# Side-chain swaps in an antibody Fv modelled against a PTS EIIB domain

Target, a PTS EIIB type-2 domain-containing protein from Anaerostipes: MENKTILVLCGAGFATSTVGAKMCEDVCKELGIKGNVQKRPATQGKTAIKQLEPDAILLMAKITLDFGDIPVVNGIPLITGRGKDEVRKNLKEVLSK

Starting antibody Fv: VH: QVQLVQSGAEVKKPGSSVKVSCKASGGTFRNNHVGWVRQAPGQGLEWMGVIGLRRGTTDYPQRFQGRVTITADESTATAYMELRSLRSDDTAVYYCARLPLTGEGQLVGDYWGQGTLVTVSS VL: DIQMTQSPSSLSASVGDRVTITCRASDMIDKWLNWYQHKPGEAPKLLIYSASNLHTGVPSRFSGSGSGTDFTLTINNLQPEDFATYYCQQSYDYIGSFGGGTKVEIK

The site comprised a helix (Thr47, Lys50, Gln51, Leu52), the loop after it (Glu53 to Asp55), neighbouring strands (Asn3, Thr5, Asn36, Gln38, Arg40) and the loop residues Gln44 and Ile70. Initially, CDR-H1 and CDR-H2 gathered around Glu53, CDR-H3 reached from the helix to Gln38, and CDR-L3 met Gln44, Lys50 and Gln51.

Binder residues are marked VH or VL and numbered sequentially along each chain; unmarked residues belong to the target. All structures and binding changes here were predicted by computation, and none was observed experimentally. Each mutant was built on, and compared with, the best design so far, called the current lead.

## CDR-H3 and CDR-L1 beside the target strands

Given VH G105I, predicted binding dropped sharply from that of the starting design. VH Gly105 had lain at the edge of contact with Gln38, Arg40, Gln51 and Leu52, and the mutant could not be placed reliably. A rigid, β-branched side chain probably did not fit where helix and strand meet.

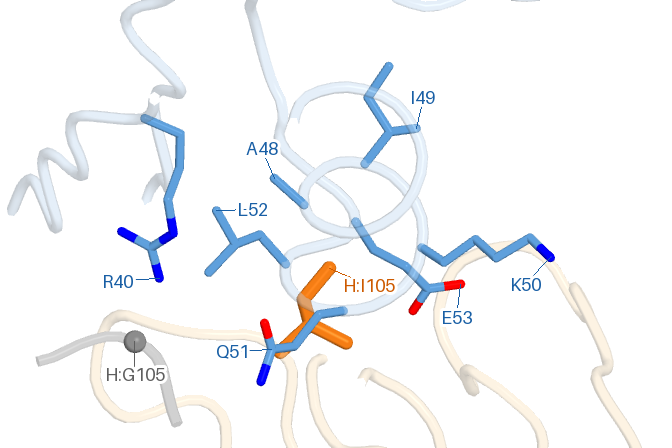
VH G105I laid onto the earlier pose near Arg40, Gln51 and Leu52, with the old side chain gray, the new one orange and target residues blue. These views use one predicted model apiece and draw its polar contacts as dashes; the description keeps to bonds found in a majority of the models.

Mutant VL W32R was classed as affinity-enhancing in the prediction and became the current lead. The CDR-L1 tryptophan had made no consistent contact, while the arginine sat near Arg40, a normally unfavorable pairing of like charges. Elsewhere, the VH Thr102 backbone gained a hydrogen bond to Asn36. The local contacts did not explain the improvement.

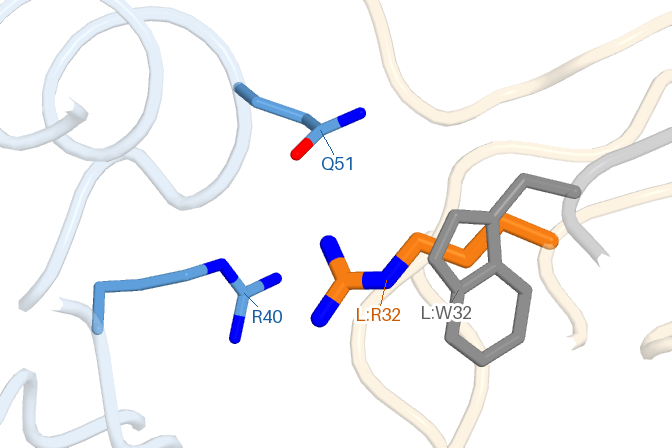
VL W32R with Arg40 and Gln51.

Computationally, the binder carrying VH T102W bound less favorably than the current lead. The threonine's backbone bond to Asn36 disappeared, and the tryptophan found no stable partner. Backbone bonds from VH Gly103 to Gln38, VH Gly105 to Arg40 and VL Ser91 to Gln51 also went, while VH Glu104 took over at Arg40. This suggested that CDR-H3 had slipped along the strand.

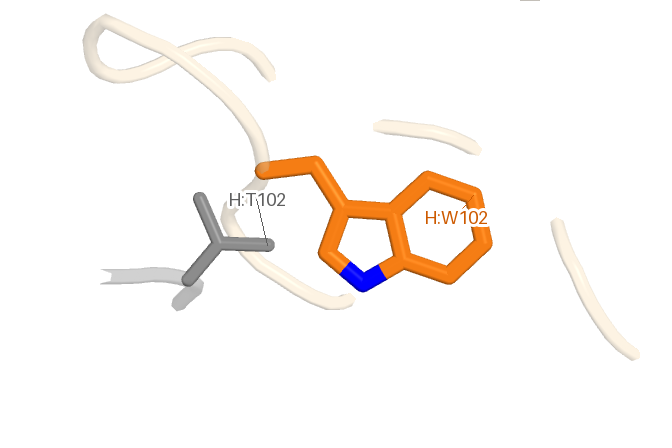
VH T102W, with no target residue close enough to be drawn.

With VH G105K in place, the binder was expected to bind far worse. In the current lead, the glycine backbone hydrogen-bonded to Arg40; with lysine, no dependable pose emerged. A long, positive side chain would plausibly be both crowded and repelled there.

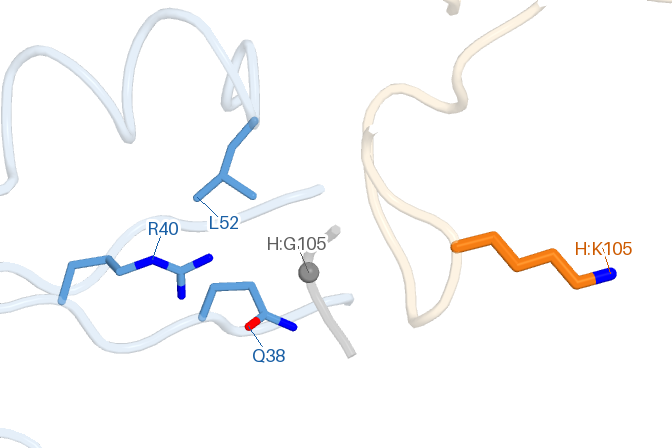
VH G105K laid onto the earlier pose, with Gln38, Arg40 and Leu52.

Modelled binding, given VH L101F/G103E, fell steeply. VH Leu101 had rested against Leu52 and the VH Gly103 backbone had bonded to Gln38, but the mutant's placement was uncertain. An aromatic ring may have overfilled the leucine's space, although the effect of the added glutamate could not be separated.

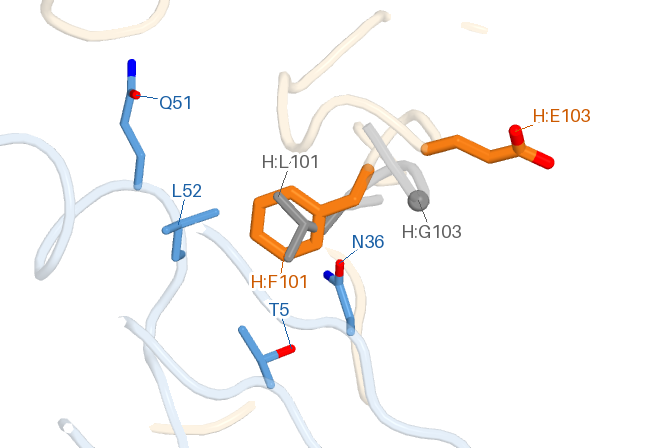
VH L101F/G103E with Thr5, Asn36, Gln51 and Leu52.

Mutant VH T102S/G105K was predicted to be strongly affinity-lowering. The serine still hydrogen-bonded to Asn36, but the lysine made no lasting contact in place of the glycine's bond to Arg40, and backbone bonds to Gln38 and Gln51 were lost. Since G105K alone had done comparable damage, the lysine was the likely cause.

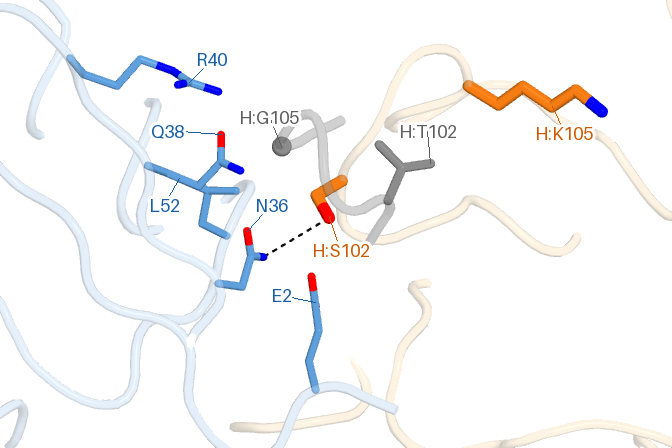
VH T102S/G105K with Asn36, Gln38, Arg40 and Leu52.

## The heavy chain around Lys50 to Glu53

In the computation, the binder carrying VH D59R/L101Y compared very unfavorably with the current lead. VH Asp59, salt-bridged to Lys50 at the start, only grazed it in the lead, while VH Leu101 lay against Leu52. The mutant had no reliable pose. Either a positive charge facing Lys50 or another aromatic at VH 101 could have been responsible.

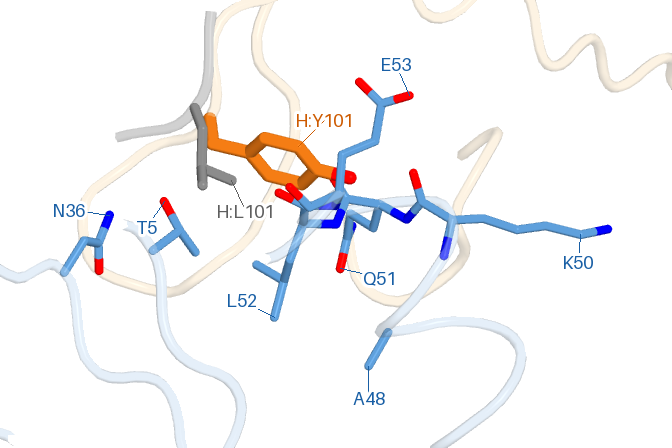
VH L101Y laid onto the earlier pose, with Thr5, Gln51 and Leu52.

With VH G52R, the binder was likewise expected to bind much worse. This CDR-H2 glycine had only brushed Glu53, and the arginine mutant could not be positioned with confidence. Although arginine complements glutamate in charge, its bulk probably disturbed the loop that held Glu53 through backbone hydrogen bonds.

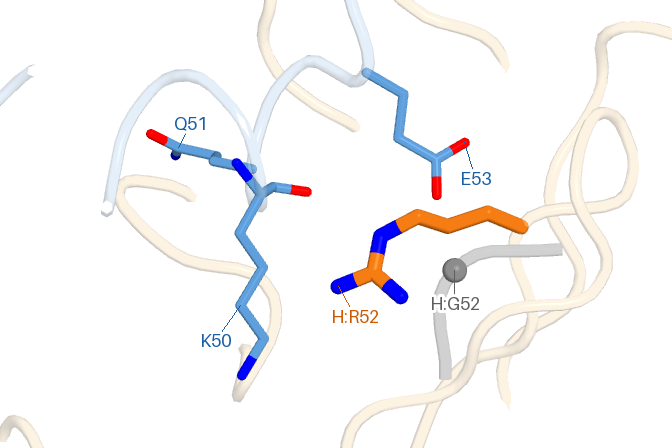
VH G52R with Lys50, Gln51 and Glu53.

## CDR-L3 and CDR-H3 on either side of the helix

Predicted binding, given VL D93N/Y94E, stayed about level, and the current lead was kept. VL 93 traded a backbone bond to Gln51 for a hydrogen bond to Thr47. VL 94 gave up the tyrosine's packing against Lys50 and Gln51 for backbone bonds to Thr47 and Gln51. Bonds to Asn36 and Gln44 were lost, while CDR-H2 added contacts with Thr5 and Glu53, so gains and losses apparently balanced.

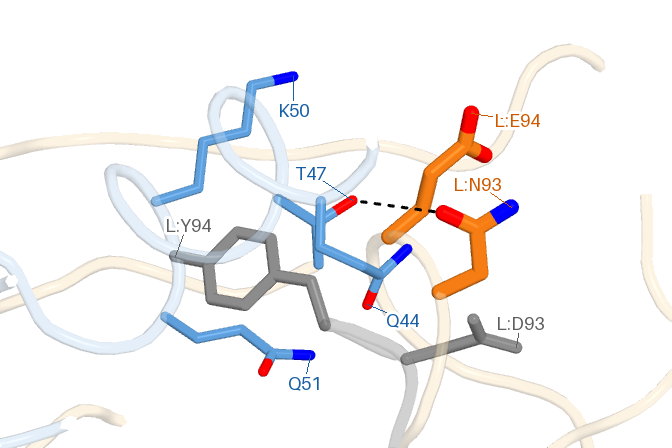
VL D93N/Y94E with Gln44, Thr47, Lys50 and Gln51.

The mutant combining VH G103F and VL R32Y was classed as affinity-lowering by the model. The phenylalanine preserved the backbone bond to Gln38, and the tyrosine only skimmed Arg40. Removing the like-charge pair thus brought no net benefit, and the VH Thr102 bond to Asn36 was lost. Neither swap could be singled out.

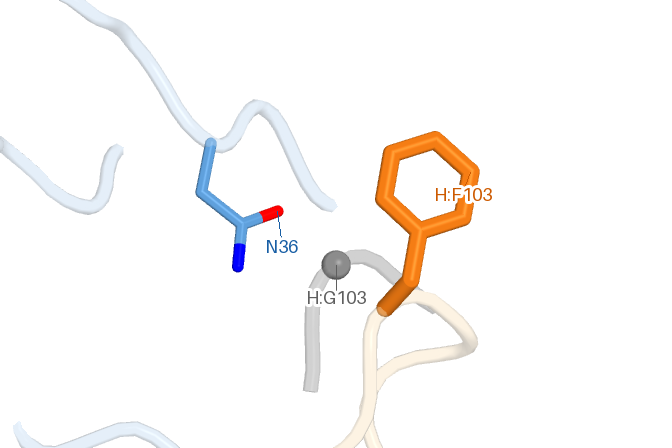
VH G103F with Asn36.

Computationally, the binder carrying VL Y92Q bound comparably to the current lead, which was retained. The tyrosine had hydrogen-bonded to Gln44 and lain against it, whereas the glutamine made only marginal contact with Gln44 and Gln51. The tyrosine's interaction therefore appeared dispensable.

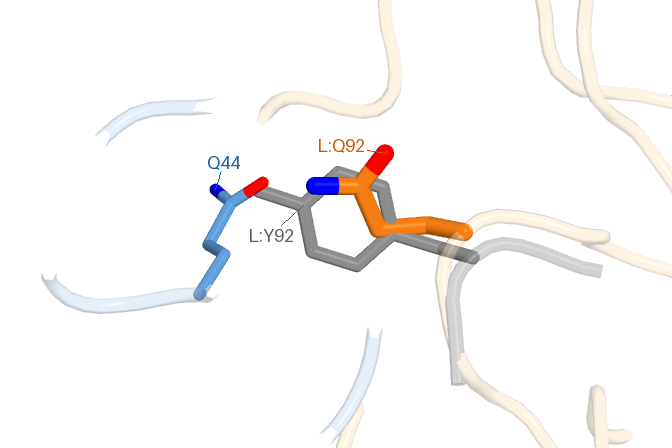
VL Y92Q with Gln44.

With VH G103R in place, the binder was expected to bind about the same, and the swap was not kept. Arginine made the same backbone bond to Gln38 as glycine had. Its side chain presumably pointed away from the interface, leaving the main chain to do the work.

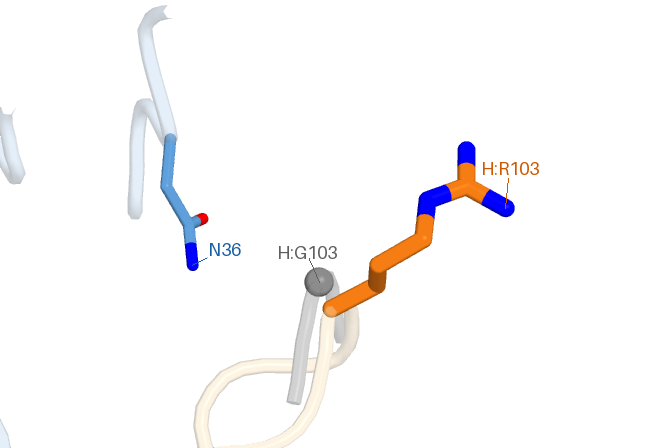
VH G103R with Asn36.

Modelled binding, given VH G105N with VL S91Q, held roughly steady, leaving the lead unchanged. Where glycine had offered a backbone bond to Arg40, asparagine hydrogen-bonded to and rested against that residue, and its backbone bonded to Gln51. The glutamine lost the serine's bond to Gln51, and VH Leu101 left Leu52. At least in this pairing, VH 105 accommodated a short, neutral, polar side chain.

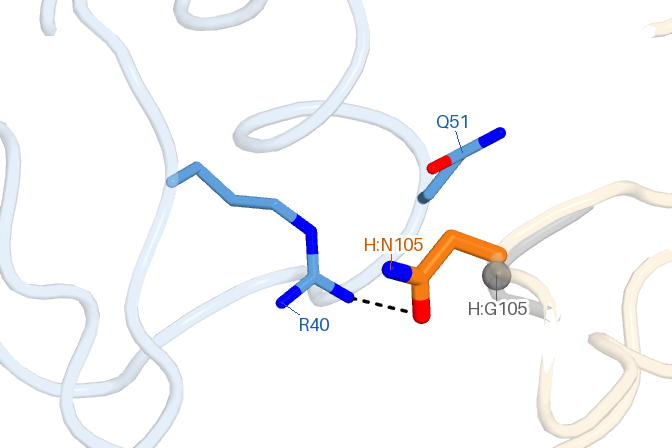
VH G105N with Arg40 and Gln51, the earlier binder laid onto the new pose.

The mutant pairing VH T102Q with VL Y92L was predicted to lower affinity. The glutamine lost the bond to Asn36, and the leucine abandoned Gln44 for glancing contact with Thr47 and Gln51. Backbone bonds rearranged as they had with T102W, with VH Glu104 again taking Arg40. That resemblance pointed toward VH 102, although the swaps were not tested separately.

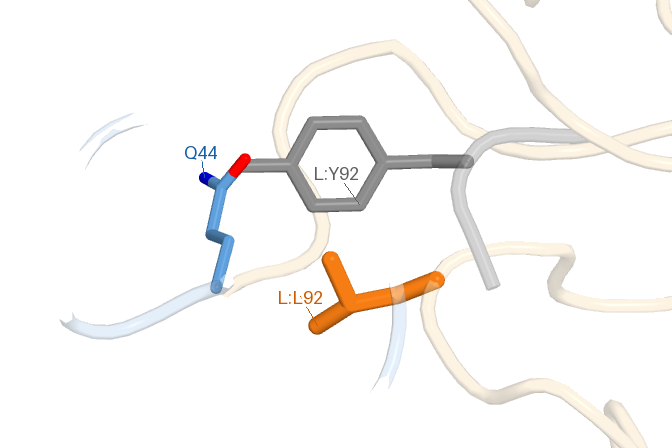
VL Y92L with Gln44.

## The light-chain loops and CDR-H1

In the computation, the binder carrying VL Y94W bound less well than the current lead. Tryptophan lay against Lys50 and Gln51 just as tyrosine had, and CDR-H2 even gained contacts with Glu53. The contacts did not account for the decline; the larger ring may have fitted the helix surface less comfortably.

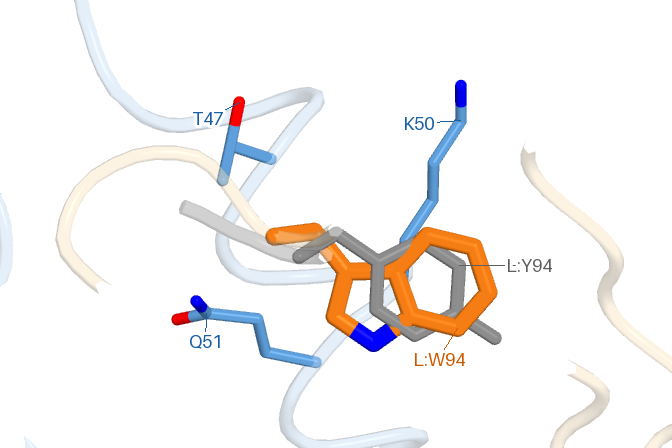
VL Y94W with Thr47, Lys50 and Gln51.

With VL R32K, the binder was expected to bind much as before, and arginine was retained. Lysine also sat near Arg40, while the VL Asp93 backbone bond to Gln51 was lost. Either long, basic side chain seemed acceptable here despite the neighbouring positive charge.

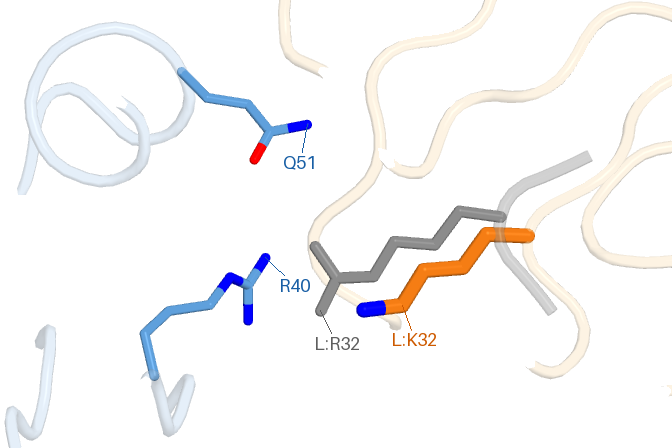
VL R32K with Arg40 and Gln51.

Predicted binding, given VH N31K with VL G96F, rose, and this mutant became the current lead. Neither original residue had touched the target consistently. The CDR-H1 lysine just reached Asn3, the CDR-L3 phenylalanine just reached Gln51, and VH His33 gained a hydrogen bond to Glu53. Such light contacts suggested an indirect effect, perhaps better-seated loops, which could not be credited to either swap alone.

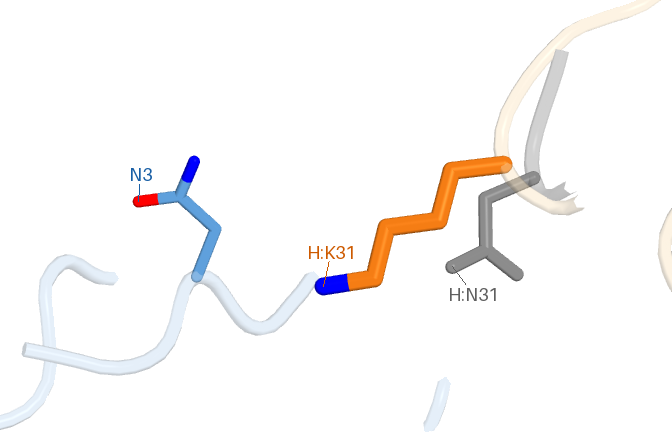
VH N31K with Asn3.

Mutant VL Y94K was computed to be strongly affinity-lowering and was set aside. Tyrosine packing against Lys50 and Gln51 gave way to a positive charge beside Lys50. VH His33 lost its packing with Gln51 and its bond to Glu53, and VL Arg32 lost a hydrogen bond to Gln44. Because glutamate had been tolerated here alongside D93N, repulsion was a likelier cause than loss of the ring alone.

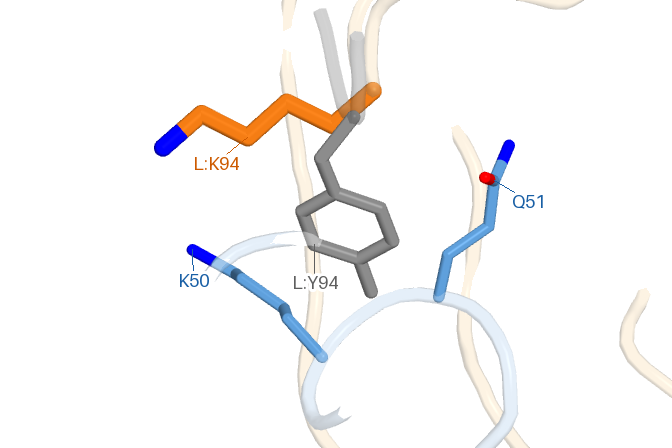
VL Y94K with Lys50 and Gln51.

## The interface as a whole

The best design carried VH N31K and VL W32R/G96F. It was predicted to bind far better than the starting Fv, with moderate confidence in the modelled interface.

Final sequence: VH: QVQLVQSGAEVKKPGSSVKVSCKASGGTFRKNHVGWVRQAPGQGLEWMGVIGLRRGTTDYPQRFQGRVTITADESTATAYMELRSLRSDDTAVYYCARLPLTGEGQLVGDYWGQGTLVTVSS VL: DIQMTQSPSSLSASVGDRVTITCRASDMIDKRLNWYQHKPGEAPKLLIYSASNLHTGVPSRFSGSGSGTDFTLTINNLQPEDFATYYCQQSYDYIFSFGGGTKVEIK

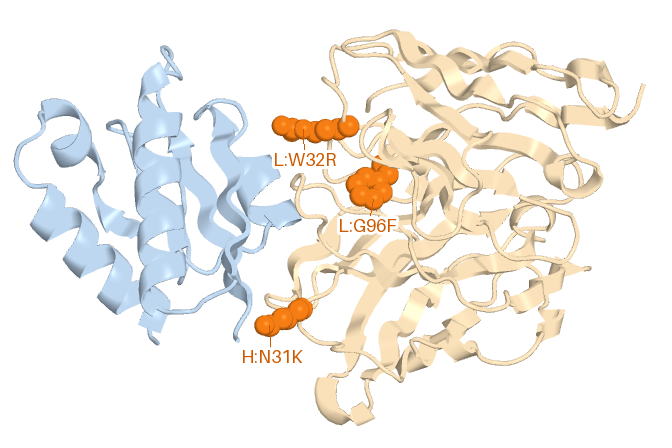
The final complex, with the target pale blue, the binder pale orange and side chains that differ from the start as orange spheres.

The predictions favored a binder that gripped Lys50 to Asp55 with polar contacts and packing. VH His33, Arg54 and Arg55 surrounded Glu53, with salt bridges from VH Arg54 to Asp55 and from VH Asp59 to Lys50. VH Leu107 and the CDR-L3 backbone held Gln51, and VL Tyr94 covered both Lys50 and Gln51. Alongside, the backbone of VH 102, 103 and 105 followed Asn36, Gln38 and Arg40, while VH Leu101 lay against Thr5 and Leu52.

The favored side chains were glycine at VH 52, leucine at VH 101, threonine at VH 102, and glycine or possibly asparagine at VH 105. VH 103 tolerated arginine and VL 92 glutamine. Predicted gains came from positions that initially made no consistent contact: a long, basic residue at VL 32, and lysine at VH 31 together with phenylalanine at VL 96.

The predictions argued against bulk at VH 52, 102 and 105, tryptophan at VL 94, and positive charge facing Lys50. Aromatics at VH 101 were also suspect, although they were tested only in combination.